Researcher: This site on a TfoX/Sxy family protein from Acuticoccus mixes aromatic and methionine side chains with lysines and arginines. How can an 88-residue minibinder suit a surface both greasy and charged?

Target: MDEADLQDLFAPFGPVTVNRMFGGKGVWADGVMIALVAYGELYMKTDAANAPMFEGEAPFSFRRGEKTITTNLVKLPAACFDDADMLVRYAASSLEAARRSAAKKPPRRARRGVRKER

Starting binder: EEELSLEELKKILEPLMPPEQREEFREILKDRGEEETAPVLRELIRRVRRAERSPDPEEYDQFIDIVLFFLEELLEELREERQQAKQQ

Modelled complex:
């Protein structure tokens, strides 16, 4: 899927931007990443709240060394490509999952701005 | 947003990869040249830097793993191209 295909697909949902990531593409809405394109497949951001909508769909997984990494990016159901109302529901669910992630409290190391000095 | 030089981009990305791949990464970037690689690396580093400031450490770790996976795939493709060129 190229950038024009992604813009056309997501048009009913709203504006998106696409960035290249070497062998993949990231899809961004409202300043957060909502999807990843890898090897011609489109994977949507999920969390515990929207994961039931994606039941039965494969997550984006890959090996690094001897470990298998499984992401929270899950294949968009095929029906979404032919049903704009369904696409909108799924994309909105991924935007909300990304927003929940962005609203989490920073880890202590990320908030460390004060030098420890005694 | 400031534009980073190719050298600054390398400095940010190299610590994220396994030590055994760092020299190969440098060589491949030299072979590809700045005009081909720098725009992709700049966008990638912008996203890594945003992820480093993310309040969600699991999202940061996942994003870094994805970045490194695609980088390793690129390195493998370039190795195969070099071997095919030698056989031609």
């Amino acid at each position: 899927m190229d950038e024009a295909d992604l813009q056309d697909l997501f048009a009913p949902f709203g504006p998106v931007t696409v960035n290249r990531m070497f062998g993949g593409k990231g899809v961004w809405a409202d300043g957060v990443m909502i999807a990843l394109v890898a090897y011609g497949e489109l994977y949507m951001k999920t969390d515990a709240a929207n994961a039931p909508m994606f039941e039965g769909e494969a997550p984006f997984s890959f090996r690094r060394g001897e470990k298998t990494i499984t992401t929270n990016l899950v294949k968009l159901p095929a029906a979404c490509f032919d049903d704009a109302d369904m696409l909108v529901r799924y994309a909105a669910s991924s935007l909300e999952a990304a927003r929940r992630s962005a609203a989490k409290k920073p880890p202590r190391r990320a908030r460390r701005g004060v030098r420890k000095e005694r | 947003e400031e534009e980073l030089s190719l050298e600054e981009l390398k400095k940010i990305l190299e610590p994220l990869m396994p030590p055994e791949q760092r020299e190969e990464f440098r060589e491949i970037l030299k072979d590809r040249g700045e005009e081909e690689t720098a725009p992709v690396l700049r966008e990638l580093i912008r996203r890594v830097r945003r992820a480093e400031r993310s309040p969600d450490p699991e999202e940061y770790d996942q994003f870094i793993d994805i970045v490194l996976f695609f980088l390793e795939e690129l390195l493998e493709e370039l190795r195969e191209e070099r071997q095919q060129a030698k056989q031609q």

Modeller: Every structure and binding outcome here is computed, not measured. Each step is compared with the working design, the best so far.

Researcher: Suppose the binder carries L41M/F69W. Is it predicted to be poorer?

Modeller: Yes, poorer. Originally, Leu41 in helix 3 touches target Phe22, and Phe69 in helix 4 meets target Tyr39, Phe60 and Phe62. The variant cannot be placed reliably, and neither replacement can be singled out.

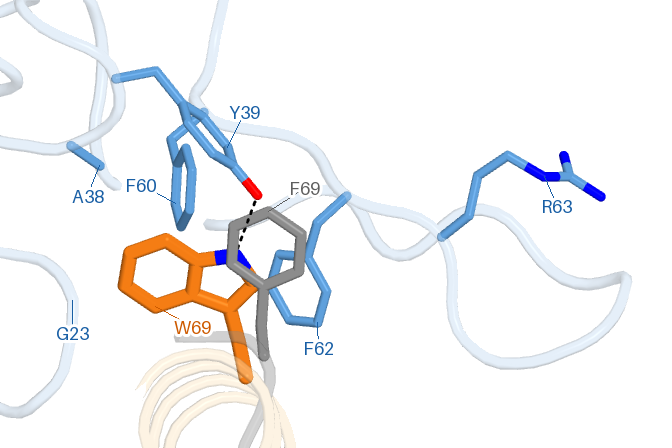
F69W near target Tyr39, Phe60 and Phe62, with the old side chain gray, the new orange and the target blue. The close-ups each come from a single predicted structure, whose polar contacts are dashed; the text goes by what most predictions agree on, which may be fewer bonds.

Researcher: Does P15E/P55M tighten predicted binding?

Modeller: Yes, and both carry forward. Position 15 in helix 1 makes no lasting contact either way. Loop residue 55 leaves target Ala102 and Lys104 through Pro106 for Met33, a hydrophobic partner. The binder shifts, and its Asp56 gains backbone hydrogen bonds to target Ser101, which may help.

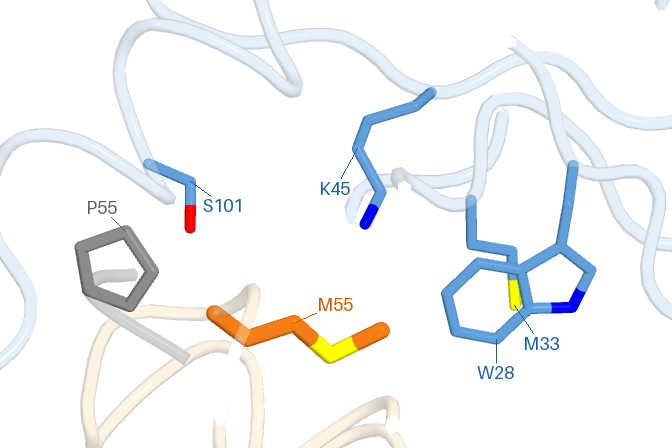
P55M near target Met33 and Ser101, with the old binder overlaid on the new pose.

Researcher: Claim: E1S leaves predicted binding about equal. True or false?

Modeller: False; it improves, and Ser1 stays. Neither terminal residue holds the target, so the effect seems indirect. Binder Glu24 and Asp56 gain salt bridges to target Arg64 and Lys104 respectively, while binder Glu72 loses its bridge to Arg64.

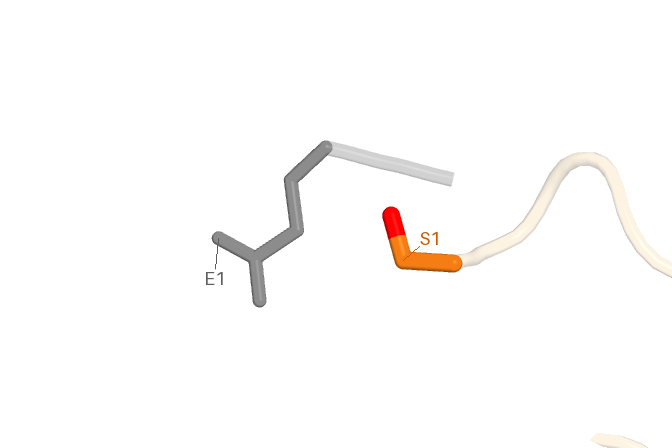
E1S in overlaid binders, with no target residue close enough to draw.

Researcher: Would E52R/E59D/F69P make a poorer binder in the predictions?

Modeller: Yes, far poorer, with no reliable placement. Binder Glu52 only grazes target Lys105, but Glu59 bonds with target Lys45 and Asn72. Aspartate may fall short of them, while proline removes an aromatic ring and may distort helix 4.

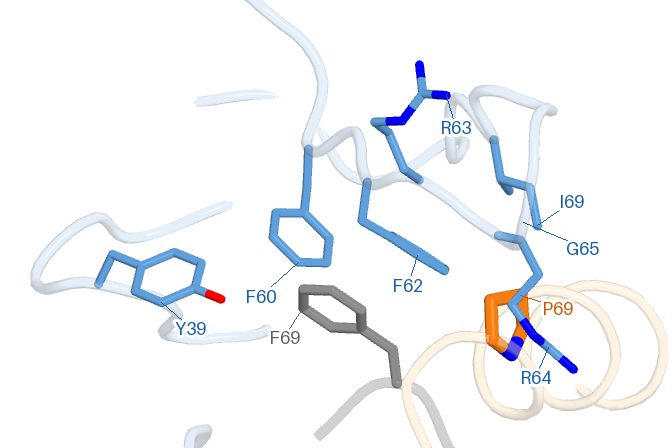
F69P laid onto the earlier pose, near target Tyr39, Phe60 and Phe62.

Researcher: Is A51L expected to bind more tightly?

Modeller: No, far more weakly. Ala51 in helix 3 skims target Trp28. Leucine presses against that ring, but hydrogen bonds from binder Asp56 to target Ser101 and binder Gln62 to target Asn72 disappear. The extra bulk probably unsettles neighboring contacts.

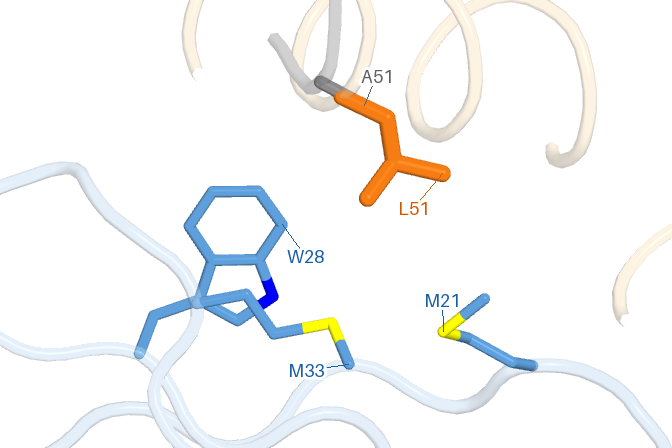
A51L beside target Met21, Trp28 and Met33.

Researcher: Claim: E59K matches the working design in modelled binding. True or false?

Modeller: False; it is far worse. Glu59 in helix 4 forms a salt bridge with target Lys45 and a hydrogen bond with target Asn72. The variant has no dependable pose, plausibly because the two lysines repel.

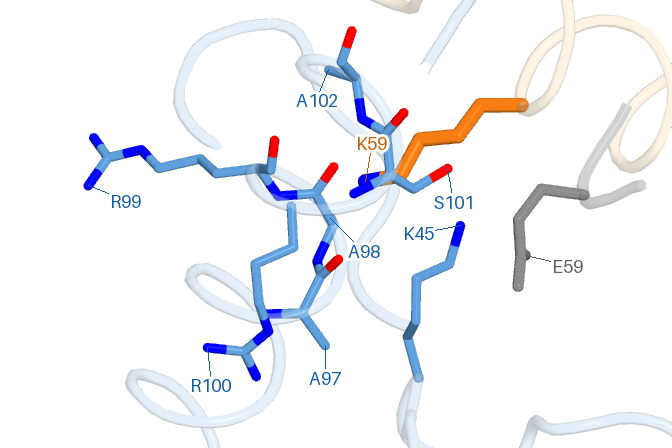
E59K laid onto the earlier pose, near target Lys45 and Ser101.

Researcher: Suppose E24V/D65A/L71M is present. Does predicted binding suffer?

Modeller: No, it improves, and all three join the working design. Val24 in helix 2 still touches target Arg64, Ala65 in helix 4 only brushes it, and both salt bridges go. Met71 keeps leucine's contact with target Phe22, which binder Glu43 and Val67 now also reach. Better burial of that ring may outweigh the lost charge pairs.

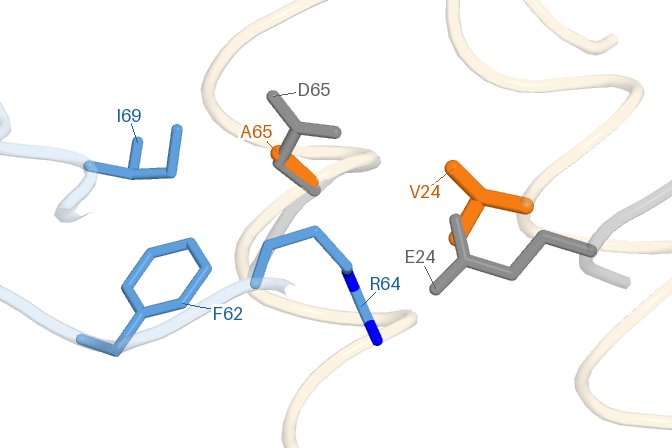
D65A and E24V near target Phe62, Arg64 and Ile69.

Researcher: Does A51G/L74E tighten computed binding?

Modeller: No, it is essentially unchanged, so neither stays. Glycine gives up alanine's faint contact with target Trp28. Glu74 in helix 4 rests against target Phe22 as leucine does, perhaps through its methylene groups.

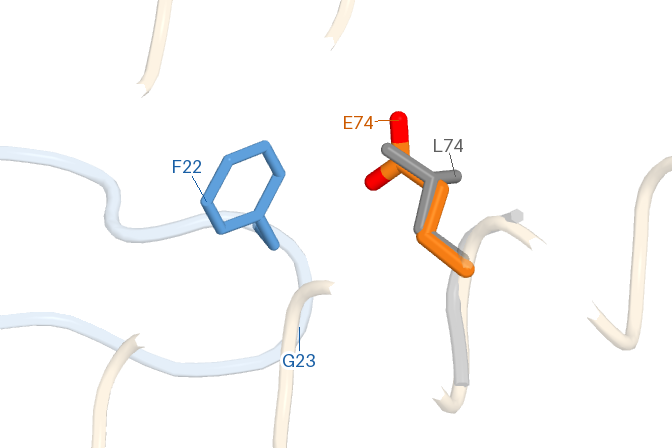
L74E beside target Phe22 and Gly23.

Researcher: Claim: E43F/E73Q leaves expected affinity about equal. True or false?

Modeller: True, and neither is kept. Phe43 in helix 3 retains target Phe22 and adds Arg20. Gln73 in helix 4 preserves the hydrogen bond to target Tyr39, which apparently needs no charge.

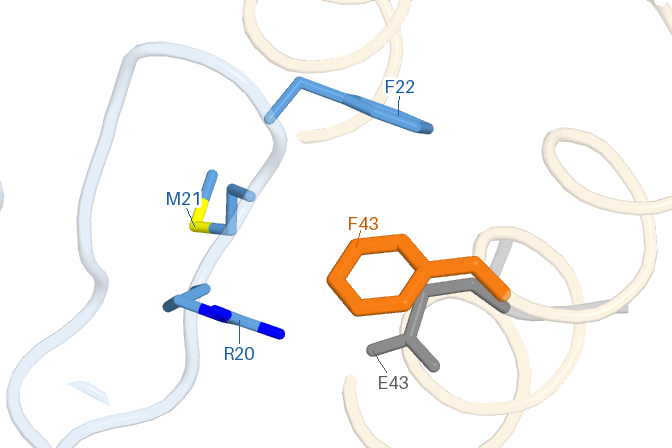
E43F beside target Arg20, Met21 and Phe22.

Researcher: With E59M/F63M, would the modelled binder be poorer?

Modeller: Yes, much poorer. Met63 in helix 4 keeps phenylalanine's partners, target Met21 and Met33. Met59 touches target Lys45 and Leu73 but loses glutamate's polar bonds, and the binder shifts. That loss is the likelier cause, given E59K, though this step cannot separate the two.

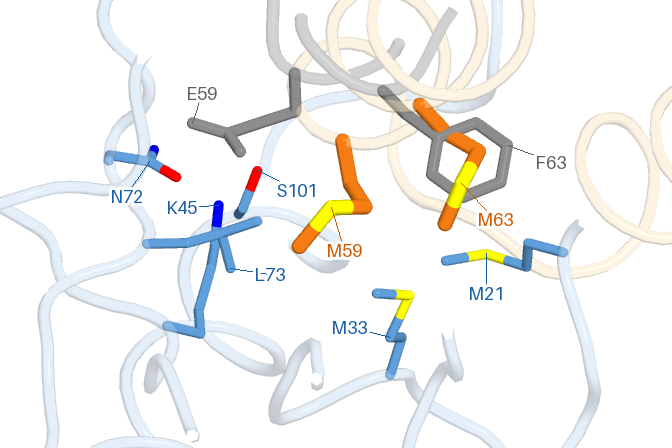
E59M/F63M near target Met21, Met33, Lys45 and Asn72.

Researcher: Is V40I/L44K predicted to bind more tightly?

Modeller: No, more weakly. Both helix 3 positions let go of target Phe22, as do binder Glu43 and Phe70, although binder Phe25 reaches it. Thinner hydrophobic cover around the ring may explain this.

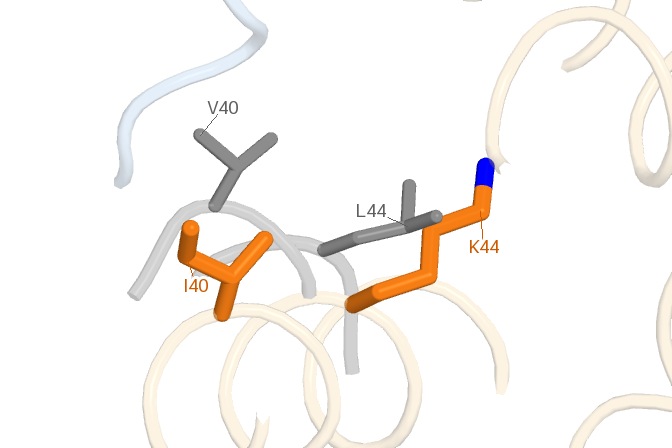
V40I/L44K in overlaid binders, with no target residue close enough to draw.

Researcher: Claim: R50Y/V67L and the working design have similar predicted affinity. True or false?

Modeller: True, so the working design stands. Tyr50 in helix 3 lies against target Trp28, as arginine does. Leu67 in helix 4 keeps target Phe22 and adds Met21, but binder Asp56 loses hydrogen bonds to target Ser101, possibly cancelling any gain.

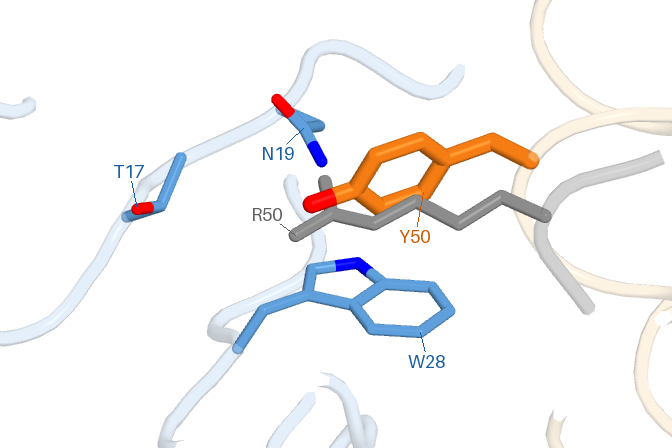
R50Y near target Thr17, Asn19 and Trp28.

Researcher: Suppose E43Q is present. Is computed binding poorer?

Modeller: No, about as good, and Glu43 stays. Glutamate rests on target Phe22, whereas glutamine only grazes it and Arg20, suggesting this contact contributes little.

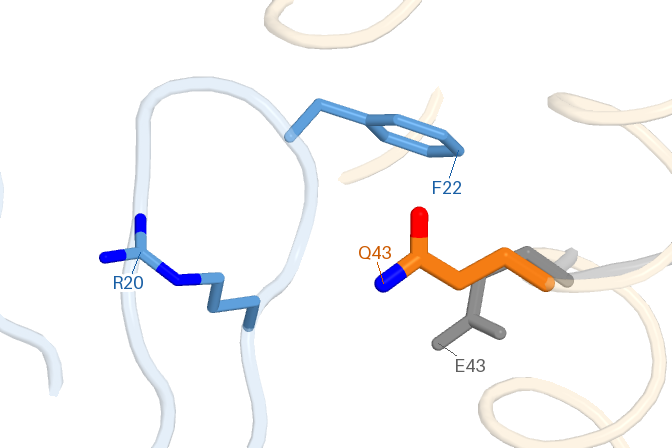
E43Q beside target Arg20 and Phe22.

Researcher: Does F69L/E73W/L74Q tighten modelled binding?

Modeller: No, it weakens it. Along helix 4, Leu69 trades target Tyr39 for Phe60, Trp73 still hydrogen-bonds to Tyr39, and Gln74 still meets target Phe22. Binder Phe70 moves from target Gly23 and Tyr39 toward Met21 and Leu36, perhaps a poorer fit.

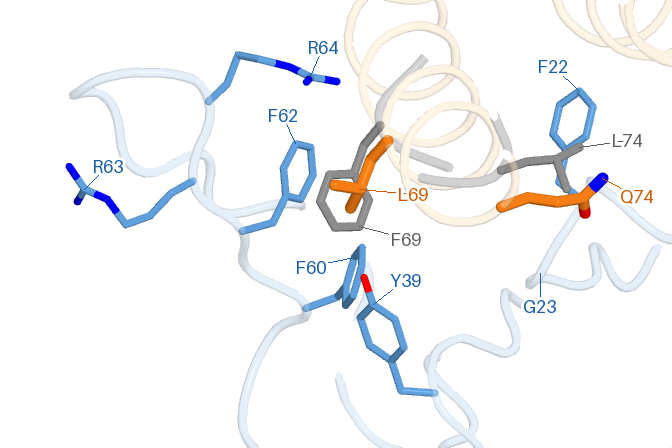
F69L and L74Q near target Phe22, Tyr39, Phe60 and Phe62.

Researcher: Claim: F69L alone leaves predicted binding about equal. True or false?

Modeller: True, and Phe69 remains. Leucine again keeps target Phe62 and swaps Tyr39 for Phe60, so an aliphatic side chain seems sufficient. The previous loss probably involves E73W, L74Q or the combination.

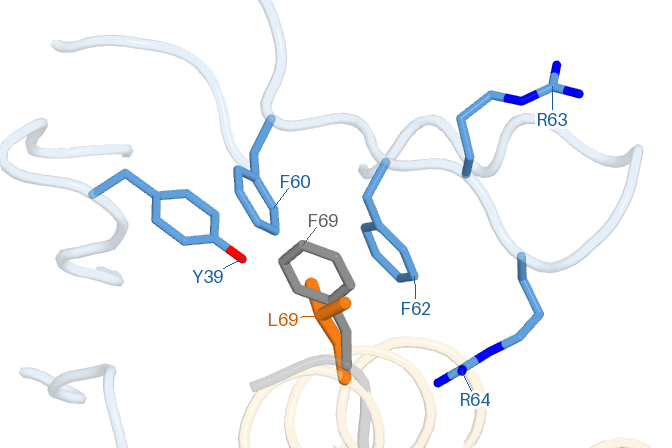
F69L near target Tyr39, Phe60 and Phe62.

Researcher: Would S54E/E72D make the predicted binding poorer?

Modeller: Yes, poorer. Ser54, ending helix 3, lightly touches target residues including Trp28 and Ser101; glutamate holds none. Glu72 in helix 4 again bridges to target Arg64 in the working design, but the shorter aspartate does not. Binder Asp56 also loses its backbone bonds to target Ser101. Either replacement could be responsible.

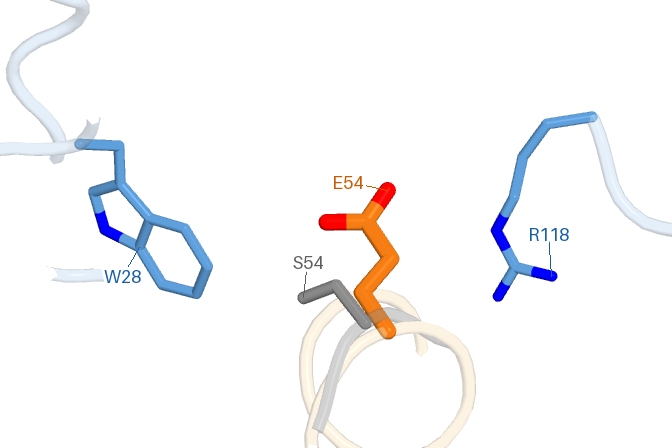
S54E near target Trp28 and Arg118, with the old binder overlaid on the new pose.

Researcher: Which design is best overall?

Modeller: The one carrying E1S/P15E/E24V/P55M/D65A/L71M, predicted to bind far better than the start, with a confidently modelled interface.

Final binder: SEELSLEELKKILEELMPPEQREVFREILKDRGEEETAPVLRELIRRVRRAERSMDPEEYDQFIAIVLFFMEELLEELREERQQAKQQ

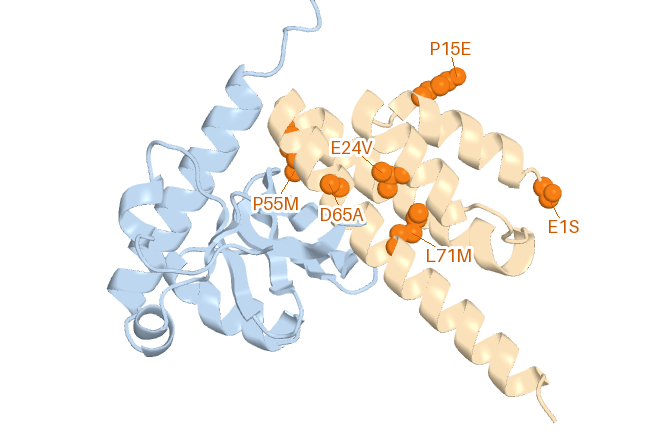
The final complex, with the target pale blue, the binder pale orange and changed side chains as orange spheres.

Researcher: What does this target want from a binder?

Modeller: The predictions favor a hydrophobic center with polar anchors. Binder Val40, Leu44, Val67, Phe70 and Met71 surround target Phe22. Binder Met55 and Phe63 cover target Met33, while binder Ile66 and Phe69 meet target Phe62, with leucine also acceptable at 69.

Among polar binder residues, they favor Glu59 facing target Lys45, Asp56 holding target Ser101 and Lys104, Gln62 bonding to target Asn72, Glu72 reaching target Arg64, and a hydrogen-bonding residue at 73 for target Tyr39.

They favor keeping binder position 51 small and disfavor lysine at 59. Aspartate or methionine at 59, proline or tryptophan at 69, lysine at 44 and glutamate at 54 also look risky, though each appears only alongside other replacements.